# Variants of a minibinder against an RTX toxin-activating lysine-acyltransferase

The binder covered a loop near the target's N terminus, the following helix with its nonpolar face and flanking lysines, and a neighbouring patch bearing tryptophan and arginine side chains. The target was an RTX toxin-activating lysine-acyltransferase from Betaproteobacteria, and the binder was a three-helix protein of 91 residues. All structures and binding outcomes here were predicted by computation, and none was measured experimentally.

Target sequence: MTQEADPTDSSLSEDELRHLADLVKTQAKSAIGKLPLLGPVAWLMMRHPNTRHISLSDLEWRVMPALVLEQAKLFMREGMPLAFVSWARLSEDAALRFRTGPHRLAQADWQSGDQVWLADVFTPFGGAAELIKDLRENVFSGEAVHQLGPVMGDGLAQVVRWEALAAEPAPEPASEPEPAASEPAV

Starting binder sequence: DANYEMFLAINYLEGRMNFVMDPVAGDPDMSESGVAAYAKEARTIKAIRKYFINELEDSGDDSPEAQANLARLRAQYKEARDFLRELAASR

Predicted structure:
Amino acid sequence: MTQEADPTDSSLSEDELRHLADLVKTQAKSAIGKLPLLGPVAWLMMRHPNTRHISLSDLEWRVMPALVLEQAKLFMREGMPLAFVSWARLSEDAALRFRTGPHRLAQADWQSGDQVWLADVFTPFGGAAELIKDLRENVFSGEAVHQLGPVMGDGLAQVVRWEALAAEPAPEPASEPEPAASEPAV
Amino acid sequence: DANYEMFLAINYLEGRMNFVMDPVAGDPDMSESGVAAYAKEARTIKAIRKYFINELEDSGDDSPEAQANLARLRAQYKEARDFLRELAASR
């Protein structure tokens, strides 16, 4: 008997496996291209009392997936980092796990479903509300957005939720969209 | 260079696998749903490592770079399999 149902085997089809293998090669190259962004993000985290004491390994699970997947924005002005936001697209199961301690996303969770969840919002100089509004208008139009709120007595984080914006019309051809005053760097 | 591209892919997968193994080892109270999510990722990584092993074996490339990549992939494939077997045995 060459093979039993090995519990260590995946259920992936040959085509799915080929696709994931090709994606790994692409993501590996993308990760190298994103390394220069780690300095600015780490610098922002050093400003924040809740993040300045993390380990280096926390950058790998907390920051790199968002950068590689391009599910993040870094806001810069004249070379200075001002803010960083990241988001995941979670399944219902992944979202429930994210609400429970330790509020950590596994690699596959970042693109596990359709629910938009903010992962990190680092705004040591203020402006989080304006930043989230900008994302809702320009990145998540037509989608509800979720964020972890405070953890309550049952150990489950509250959910902060913004309803989907009505499908906003594209900036009118006759009305110039003012170039956004925001300064995304990603 | 195909061997450099594979080297980058191997390094990237190593990081992803550490993100499976470290949280599981560091949280003995992890929920069954959490363990299942990490186990699924480990099974996926194991399958991709095997795919790359086959790709390198089928290429016929016997350069030192290709042989180094193949040796790493084989060791890492075994690591993923051993992790998954230990995890299954503890359930």
């Amino acid at each position: 008997m060459t093979q039993e149902a090995d519990p260590t085997d995946s259920s992936l089809s040959e085509d799915e496996l080929r696709h994931l293998a090709d994606l790994v090669k692409t993501q590996a190259k993308s990760a190298i291209g994103k390394l220069p962004l780690l300095g600015p993000v780490a610098w922002l985290m050093m400003r924040h009392p809740n993040t300045r004491h993390i380990s280096l390994s926390d950058l790998e699970w907390r920051v790199m997936p968002a950068l590689v997947l391009e599910q993040a924005k870094l806001f810069m002005r004249e070379g200075m980092p001002l803010a960083f936001v990241s988001w995941a697209r979670l399944s219902e199961d992944a979202a429930l796990r994210f609400r429970t301690g330790p509020h950590r996303l596994a690699q596959a969770d970042w693109q596990s479903g359709d629910q938009v969840w903010l992962a990190d919002v680092f705004t040591p100089f203020g402006g989080a509300a304006e930043l989230i509004k900008d994302l809702r208008e320009n990145v998540f139009s037509g989608e509800a957005v979720h964020q972890l709120g405070p953890v309550m007595g049952d150990g489950l984080a509250q959910v902060v939720r913004w309803e989907a914006l009505a499908a906003e019309p594209a900036p009118e051809p006759a009305s110039e969209p003012e170039p956004a005053a925001s300064e995304p760097a990603v | 260079d195909a061997n450099y591209e594979m080297f980058l892919a191997i390094n990237y997968l190593e990081g992803r696998m550490n993100f499976v193994m470290d949280p599981v080892a560091g949280d003995p109270d992890m929920s069954e749903s959490g363990v299942a999510a990490y186990a699924k990722e480990a099974r996926t990584i194991k399958a991709i490592r095997k795919y790359f092993i086959n790709e390198l074996e089928d290429s016929g490339d016997d350069s030192p770079e290709a042989q180094a990549n193949l040796a790493r992939l084989r060791a890492q494939y075994k690591e993923a399999r051993d992790f998954l077997r230990e995890l299954a045995a503890s359930r």

Each candidate was made from the running best, initially the starting binder, and compared with it. Only candidates predicted to be improvements were carried forward.

## 1. Proline 23 to isoleucine

Pro23, in binder helix 1, only grazed the target's Arg104. The replacement was predicted to be helpful and entered the running best. Ile23 rested against Arg104, probably because its longer nonpolar side chain could reach the arginine's hydrocarbon stem.

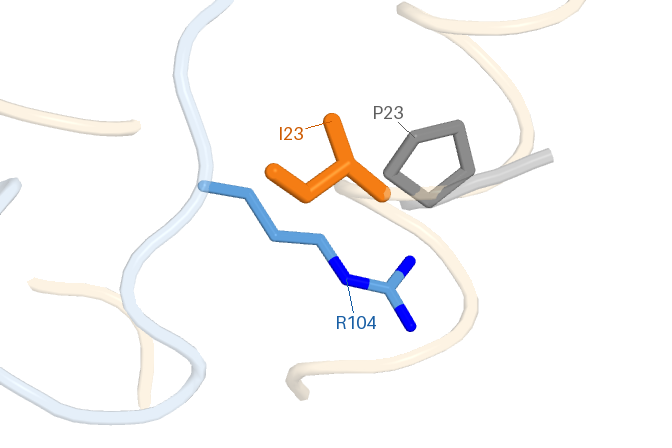
Proline 23 (gray) to isoleucine (orange), with target Arg104 (blue). In every panel, a dashed line is a polar contact in that particular model; a bond that most other predictions lack is treated as absent in the text.

## 2. Arginine 16 to lysine, tyrosine 38 to phenylalanine

Arg16 in helix 1 touched target Gln107, while Tyr38 in helix 2 touched target Ala106. The pair was predicted to be harmless, with no gain. Lys16 added a hydrogen bond to Gln107, and binder Glu41 gained one to that residue's backbone. Phe38 still met Ala106, suggesting that the tyrosine hydroxyl was dispensable.

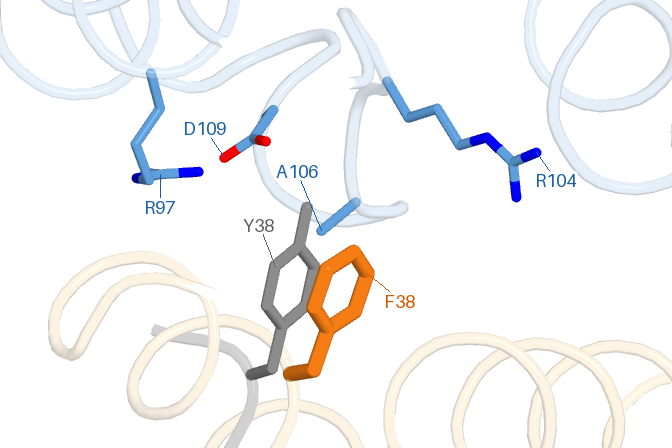
Tyrosine 38 to phenylalanine, with target Arg97, Arg104, Ala106 and Asp109.

## 3. Phenylalanine 19 to tryptophan, lysine 46 to arginine

Phe19 in helix 1 lay against target Trp61, Arg104, Leu105 and Ala106. Lys46 in helix 2 hydrogen-bonded to target Thr8 and formed a salt bridge with Asp9. In the prediction, these replacements were harmless. Trp19 touched only Trp61, and Arg46 held Thr8 but lost the bond to its backbone and the salt bridge. New packing of binder Ala88 against target Pro7 may have partly compensated.

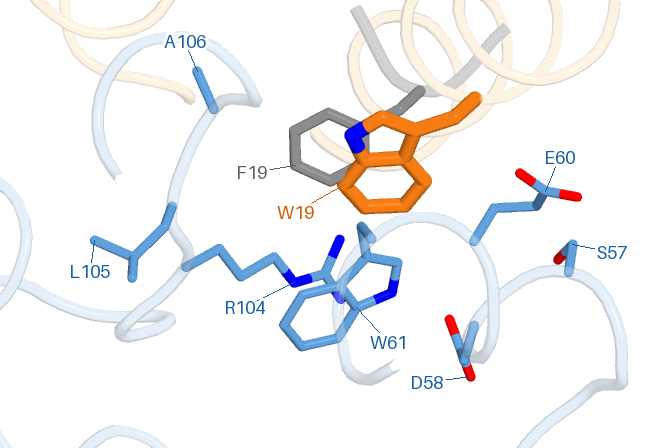
Phenylalanine 19 to tryptophan, with target residues including Trp61, Arg104, Leu105 and Ala106.

## 4. Leucine 84 to valine

Leu84 in helix 3 contacted target Thr8. Shortening it was predicted to be neutral. Val84 still reached Thr8, so a smaller nonpolar group apparently sufficed.

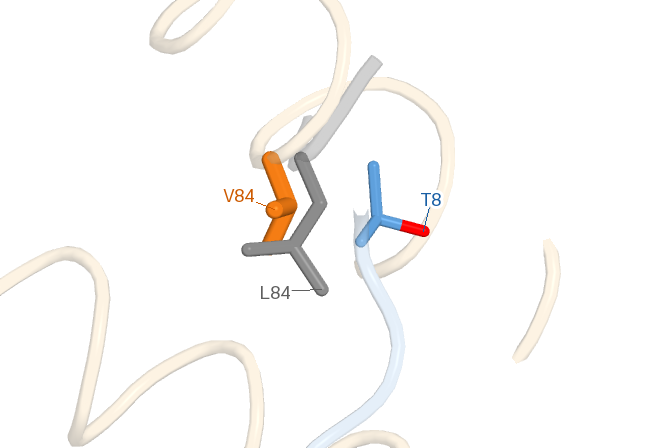
Leucine 84 to valine, beside target Thr8.

## 5. Glutamate 32 to alanine, phenylalanine 52 to leucine

In helix 2, Glu32 had no lasting contact with the target, whereas Phe52 covered target Ala21, Val24 and Lys25. Together the replacements were predicted to be helpful, and both joined the running best. Ala32 stayed off the target, Leu52 merely brushed Ala21 and Lys25, and binder Tyr51 reached target Glu14. These contacts did not clearly explain the gain, and neither replacement was tested alone.

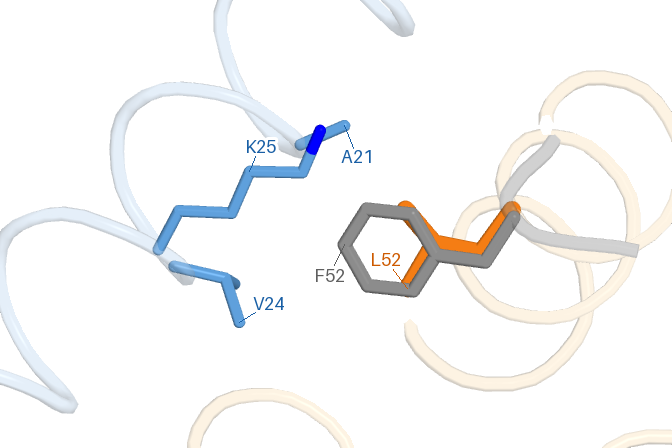
Phenylalanine 52 to leucine, with target Ala21, Val24 and Lys25.

## 6. Phenylalanine 19 to threonine

Binder Phe19 still lay against target Trp61 and the loop from Arg104 to Ala106. Threonine was predicted to be helpful, and this candidate became the running best. Thr19 touched only Trp61, but binder Ile23 now reached Trp61 too, while leaving target Pro102. Binder Asp27 formed a salt bridge with target Arg104, and binder Ser33 hydrogen-bonded to target Arg97. A small residue may have let these neighbours settle in a way that neither aromatic ring allowed.

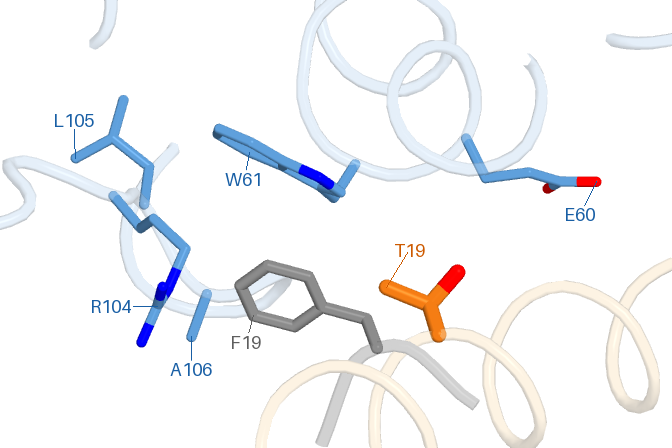
Phenylalanine 19 to threonine, with target Glu60, Trp61, Arg104, Leu105 and Ala106.

## 7. Isoleucine 48 to valine

Ile48 in helix 2 sat on target Leu20, Ala21 and Val24. The computed effect was harmless, without benefit. Val48 lost Leu20 but kept Ala21 and Val24, which seemed to cover enough of this nonpolar face.

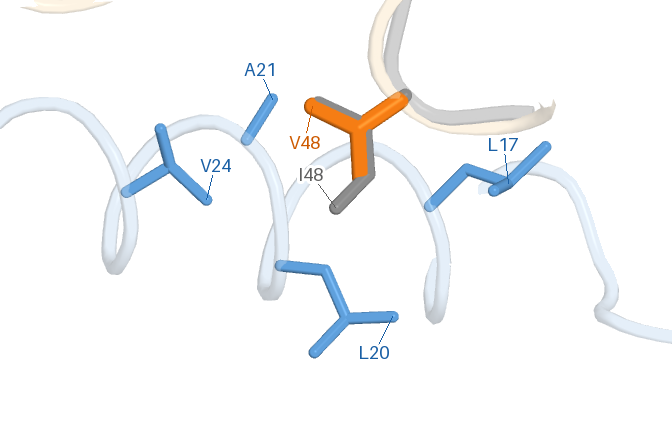
Isoleucine 48 to valine, with target Leu17, Leu20, Ala21 and Val24.

## 8. Tyrosine 38 to serine

Binder Tyr38 leaned on target Ala106. This replacement was predicted to be very harmful. Ser38 made no persistent target contact, and the interface rearranged: binder Tyr12 lost its hydrogen bond to target Gln27, and binder Ile23 left target Arg104. Since phenylalanine had been tolerated, the missing ring was the likely cause.

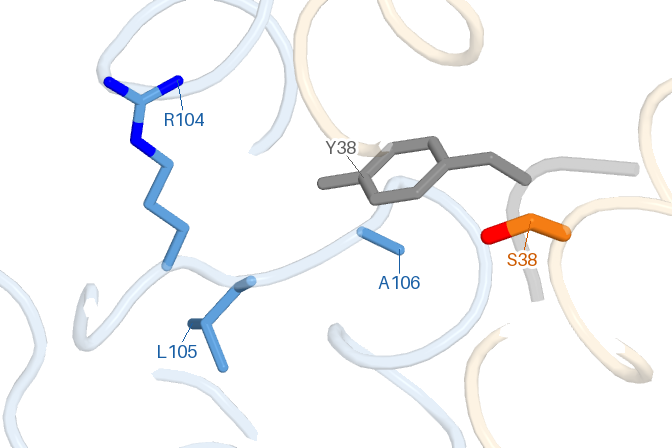
Tyrosine 38 to serine, with target Arg104, Leu105 and Ala106.

## 9. Isoleucine 23 to arginine, arginine 85 to methionine

Binder Ile23 contacted target Trp61 and Arg104, while Arg85 in helix 3 skimmed target Asp6 and Thr8. The combination was predicted to be harmful. Met85 packed against Thr8. Arg23 kept the isoleucine's partners but brought positive charge near Arg104, whose salt bridge with binder Asp27 disappeared. Repulsion was a plausible cause, though the replacements were not separated.

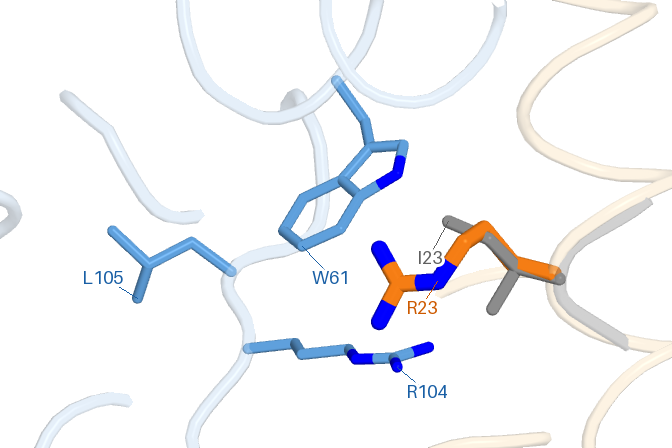
Isoleucine 23 to arginine, with target Trp61, Arg104 and Leu105.

## 10. Glutamate 5 to glutamine

Glu5 in helix 1 touched target Lys25 and formed a salt bridge with Lys29. Removing its charge was predicted to be harmless. Gln5 retained only packing against Lys29, suggesting that the salt bridge contributed little.

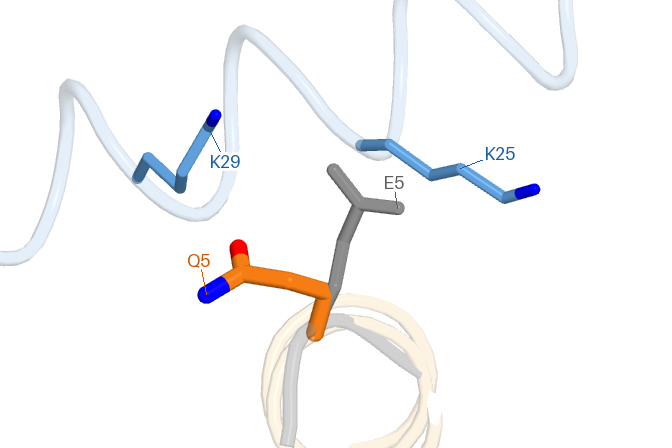
Glutamate 5 to glutamine, with target Lys25 and Lys29.

## 11. Alanine 37 to isoleucine

Ala37 in helix 2 scarcely reached target Arg97. Predicted binding was essentially unchanged by the replacement. Ile37 packed against Arg97, but binder Ser33 lost its hold on that residue, so one interaction seemingly displaced another.

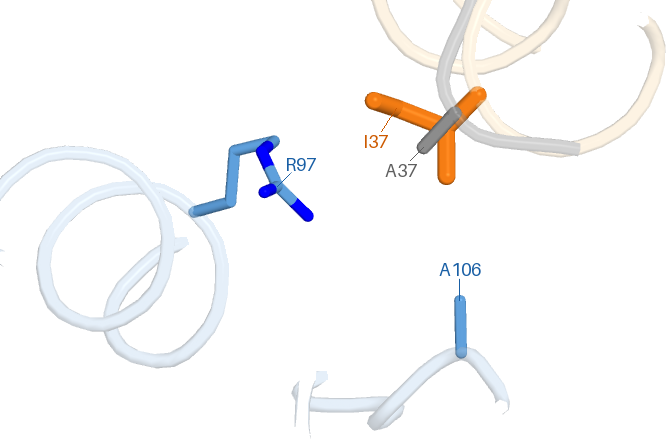
Alanine 37 to isoleucine, with target Arg97 and Ala106.

## 12. Alanine 9 to tryptophan

Ala9 in helix 1 lay against target Lys25. The added bulk was predicted to be harmless. Trp9 kept that contact, binder Tyr12 reached target Val24, and binder Arg16 hydrogen-bonded to target Gln27. Binder Glu5 lost its packing against the target lysines, perhaps cancelling those gains.

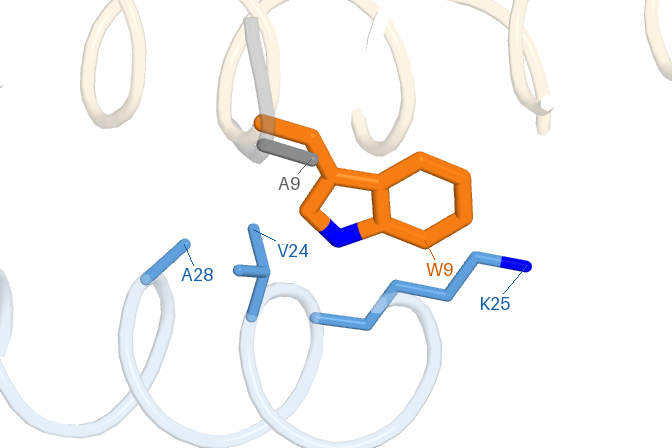
Alanine 9 to tryptophan, with target Val24, Lys25 and Ala28.

## 13. Arginine 16 to histidine

Binder Arg16 rested on target Gln107. Histidine came out as harmless in the prediction. It added a hydrogen bond to Gln107, but the binder's Asp27 salt bridge and Ser33 hydrogen bond were lost, which may have evened the balance.

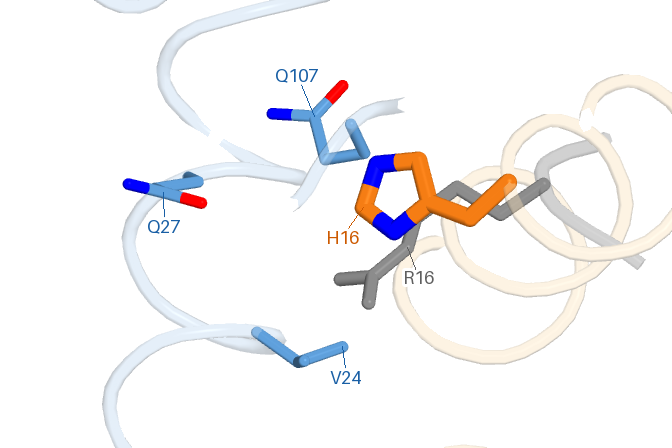
Arginine 16 to histidine, with target Val24, Gln27 and Gln107.

## 14. Glutamate 5 to tryptophan, tyrosine 51 to alanine

Binder Glu5 met target Lys25 and Lys29, while Tyr51 in helix 2 spanned target Leu17, Arg18 and Ala21. The predicted effect was harmful. Trp5 touched only Lys29 and Ala51 only Leu17, and binder Arg43 left target Asp9 and Ser10. Losing the tyrosine ring probably uncovered part of the target helix, although the tryptophan could also have contributed.

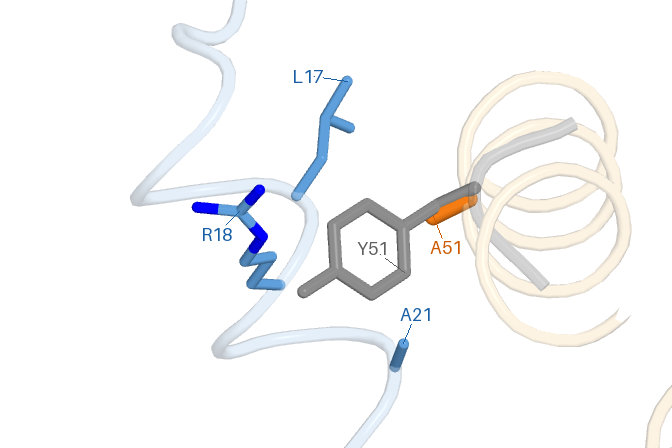
Tyrosine 51 to alanine, with target Leu17, Arg18 and Ala21.

## 15. Arginine 16 to asparagine, glycine 34 to glutamine

Binder Arg16 contacted target Gln107, and Gly34 in helix 2 grazed target Arg97. This pair was predicted to be harmful. Asn16 kept Gln107, while Gln34 packed against Arg97 and hydrogen-bonded to target Thr100. However, binder Tyr12 traded its hydrogen bond with target Gln27 for one with Gln107, and binder Ile23 left target Trp61. The rearrangement may have outweighed the new contacts, but could not be assigned to either replacement.

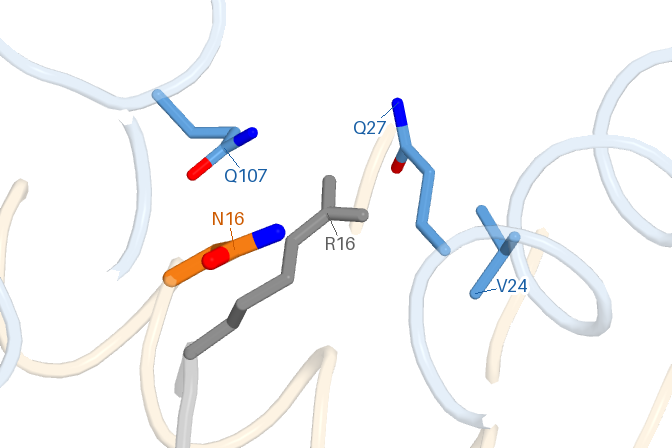
Arginine 16 to asparagine, with target Val24, Gln27 and Gln107.

## 16. Isoleucine 48 to histidine

Binder Ile48 covered target Leu20, Ala21 and Val24. Histidine here was predicted to be harmful. It touched only Val24, and the binder shifted on the target. Unlike valine, a polar ring probably fitted this nonpolar patch poorly.

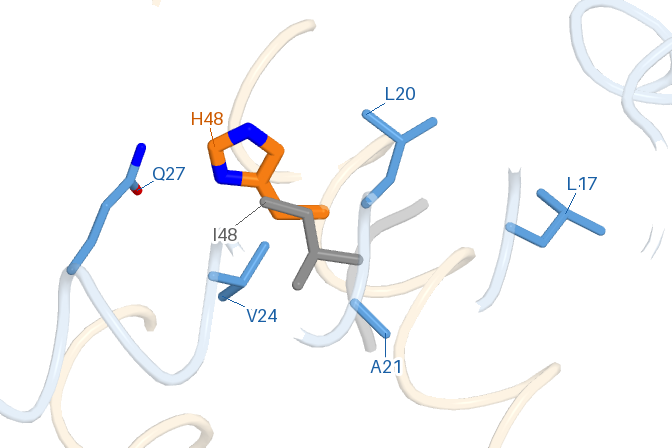
Isoleucine 48 to histidine, with target Leu17, Leu20, Ala21, Val24 and Gln27.

## The overall best and what the target favored

Candidate 6 was the overall best, with a confidently modelled interface and far better predicted binding than the start. It carried proline 23 to isoleucine, glutamate 32 to alanine, phenylalanine 52 to leucine and phenylalanine 19 to threonine.

Final binder sequence: DANYEMFLAINYLEGRMNTVMDIVAGDPDMSASGVAAYAKEARTIKAIRKYLINELEDSGDDSPEAQANLARLRAQYKEARDFLRELAASR

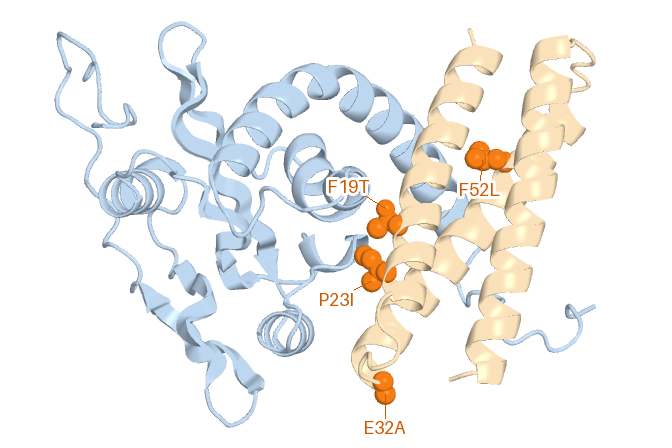
The final complex, with the target pale blue, the binder pale orange and side chains that differ from the start as orange spheres.

Along the target helix from Leu17 to Val24, the predictions favored a branched nonpolar residue at binder position 48 and probably a large ring at 51. Around target Trp61 and Arg104 to Ala106, they favored an aromatic ring at binder position 38, a small threonine at 19 and a nonpolar isoleucine at 23. Binder Ala32 and Leu52 were supported only as a pair, while positions 5, 9, 16, 37 and 84 each accepted a replacement without benefit.

The predictions argued most strongly against losing the ring at binder position 38, and also against a polar ring at 48. Less certainly, because the evidence came from paired replacements, they disfavored trimming binder Tyr51 to alanine or placing positive charge beside target Arg104.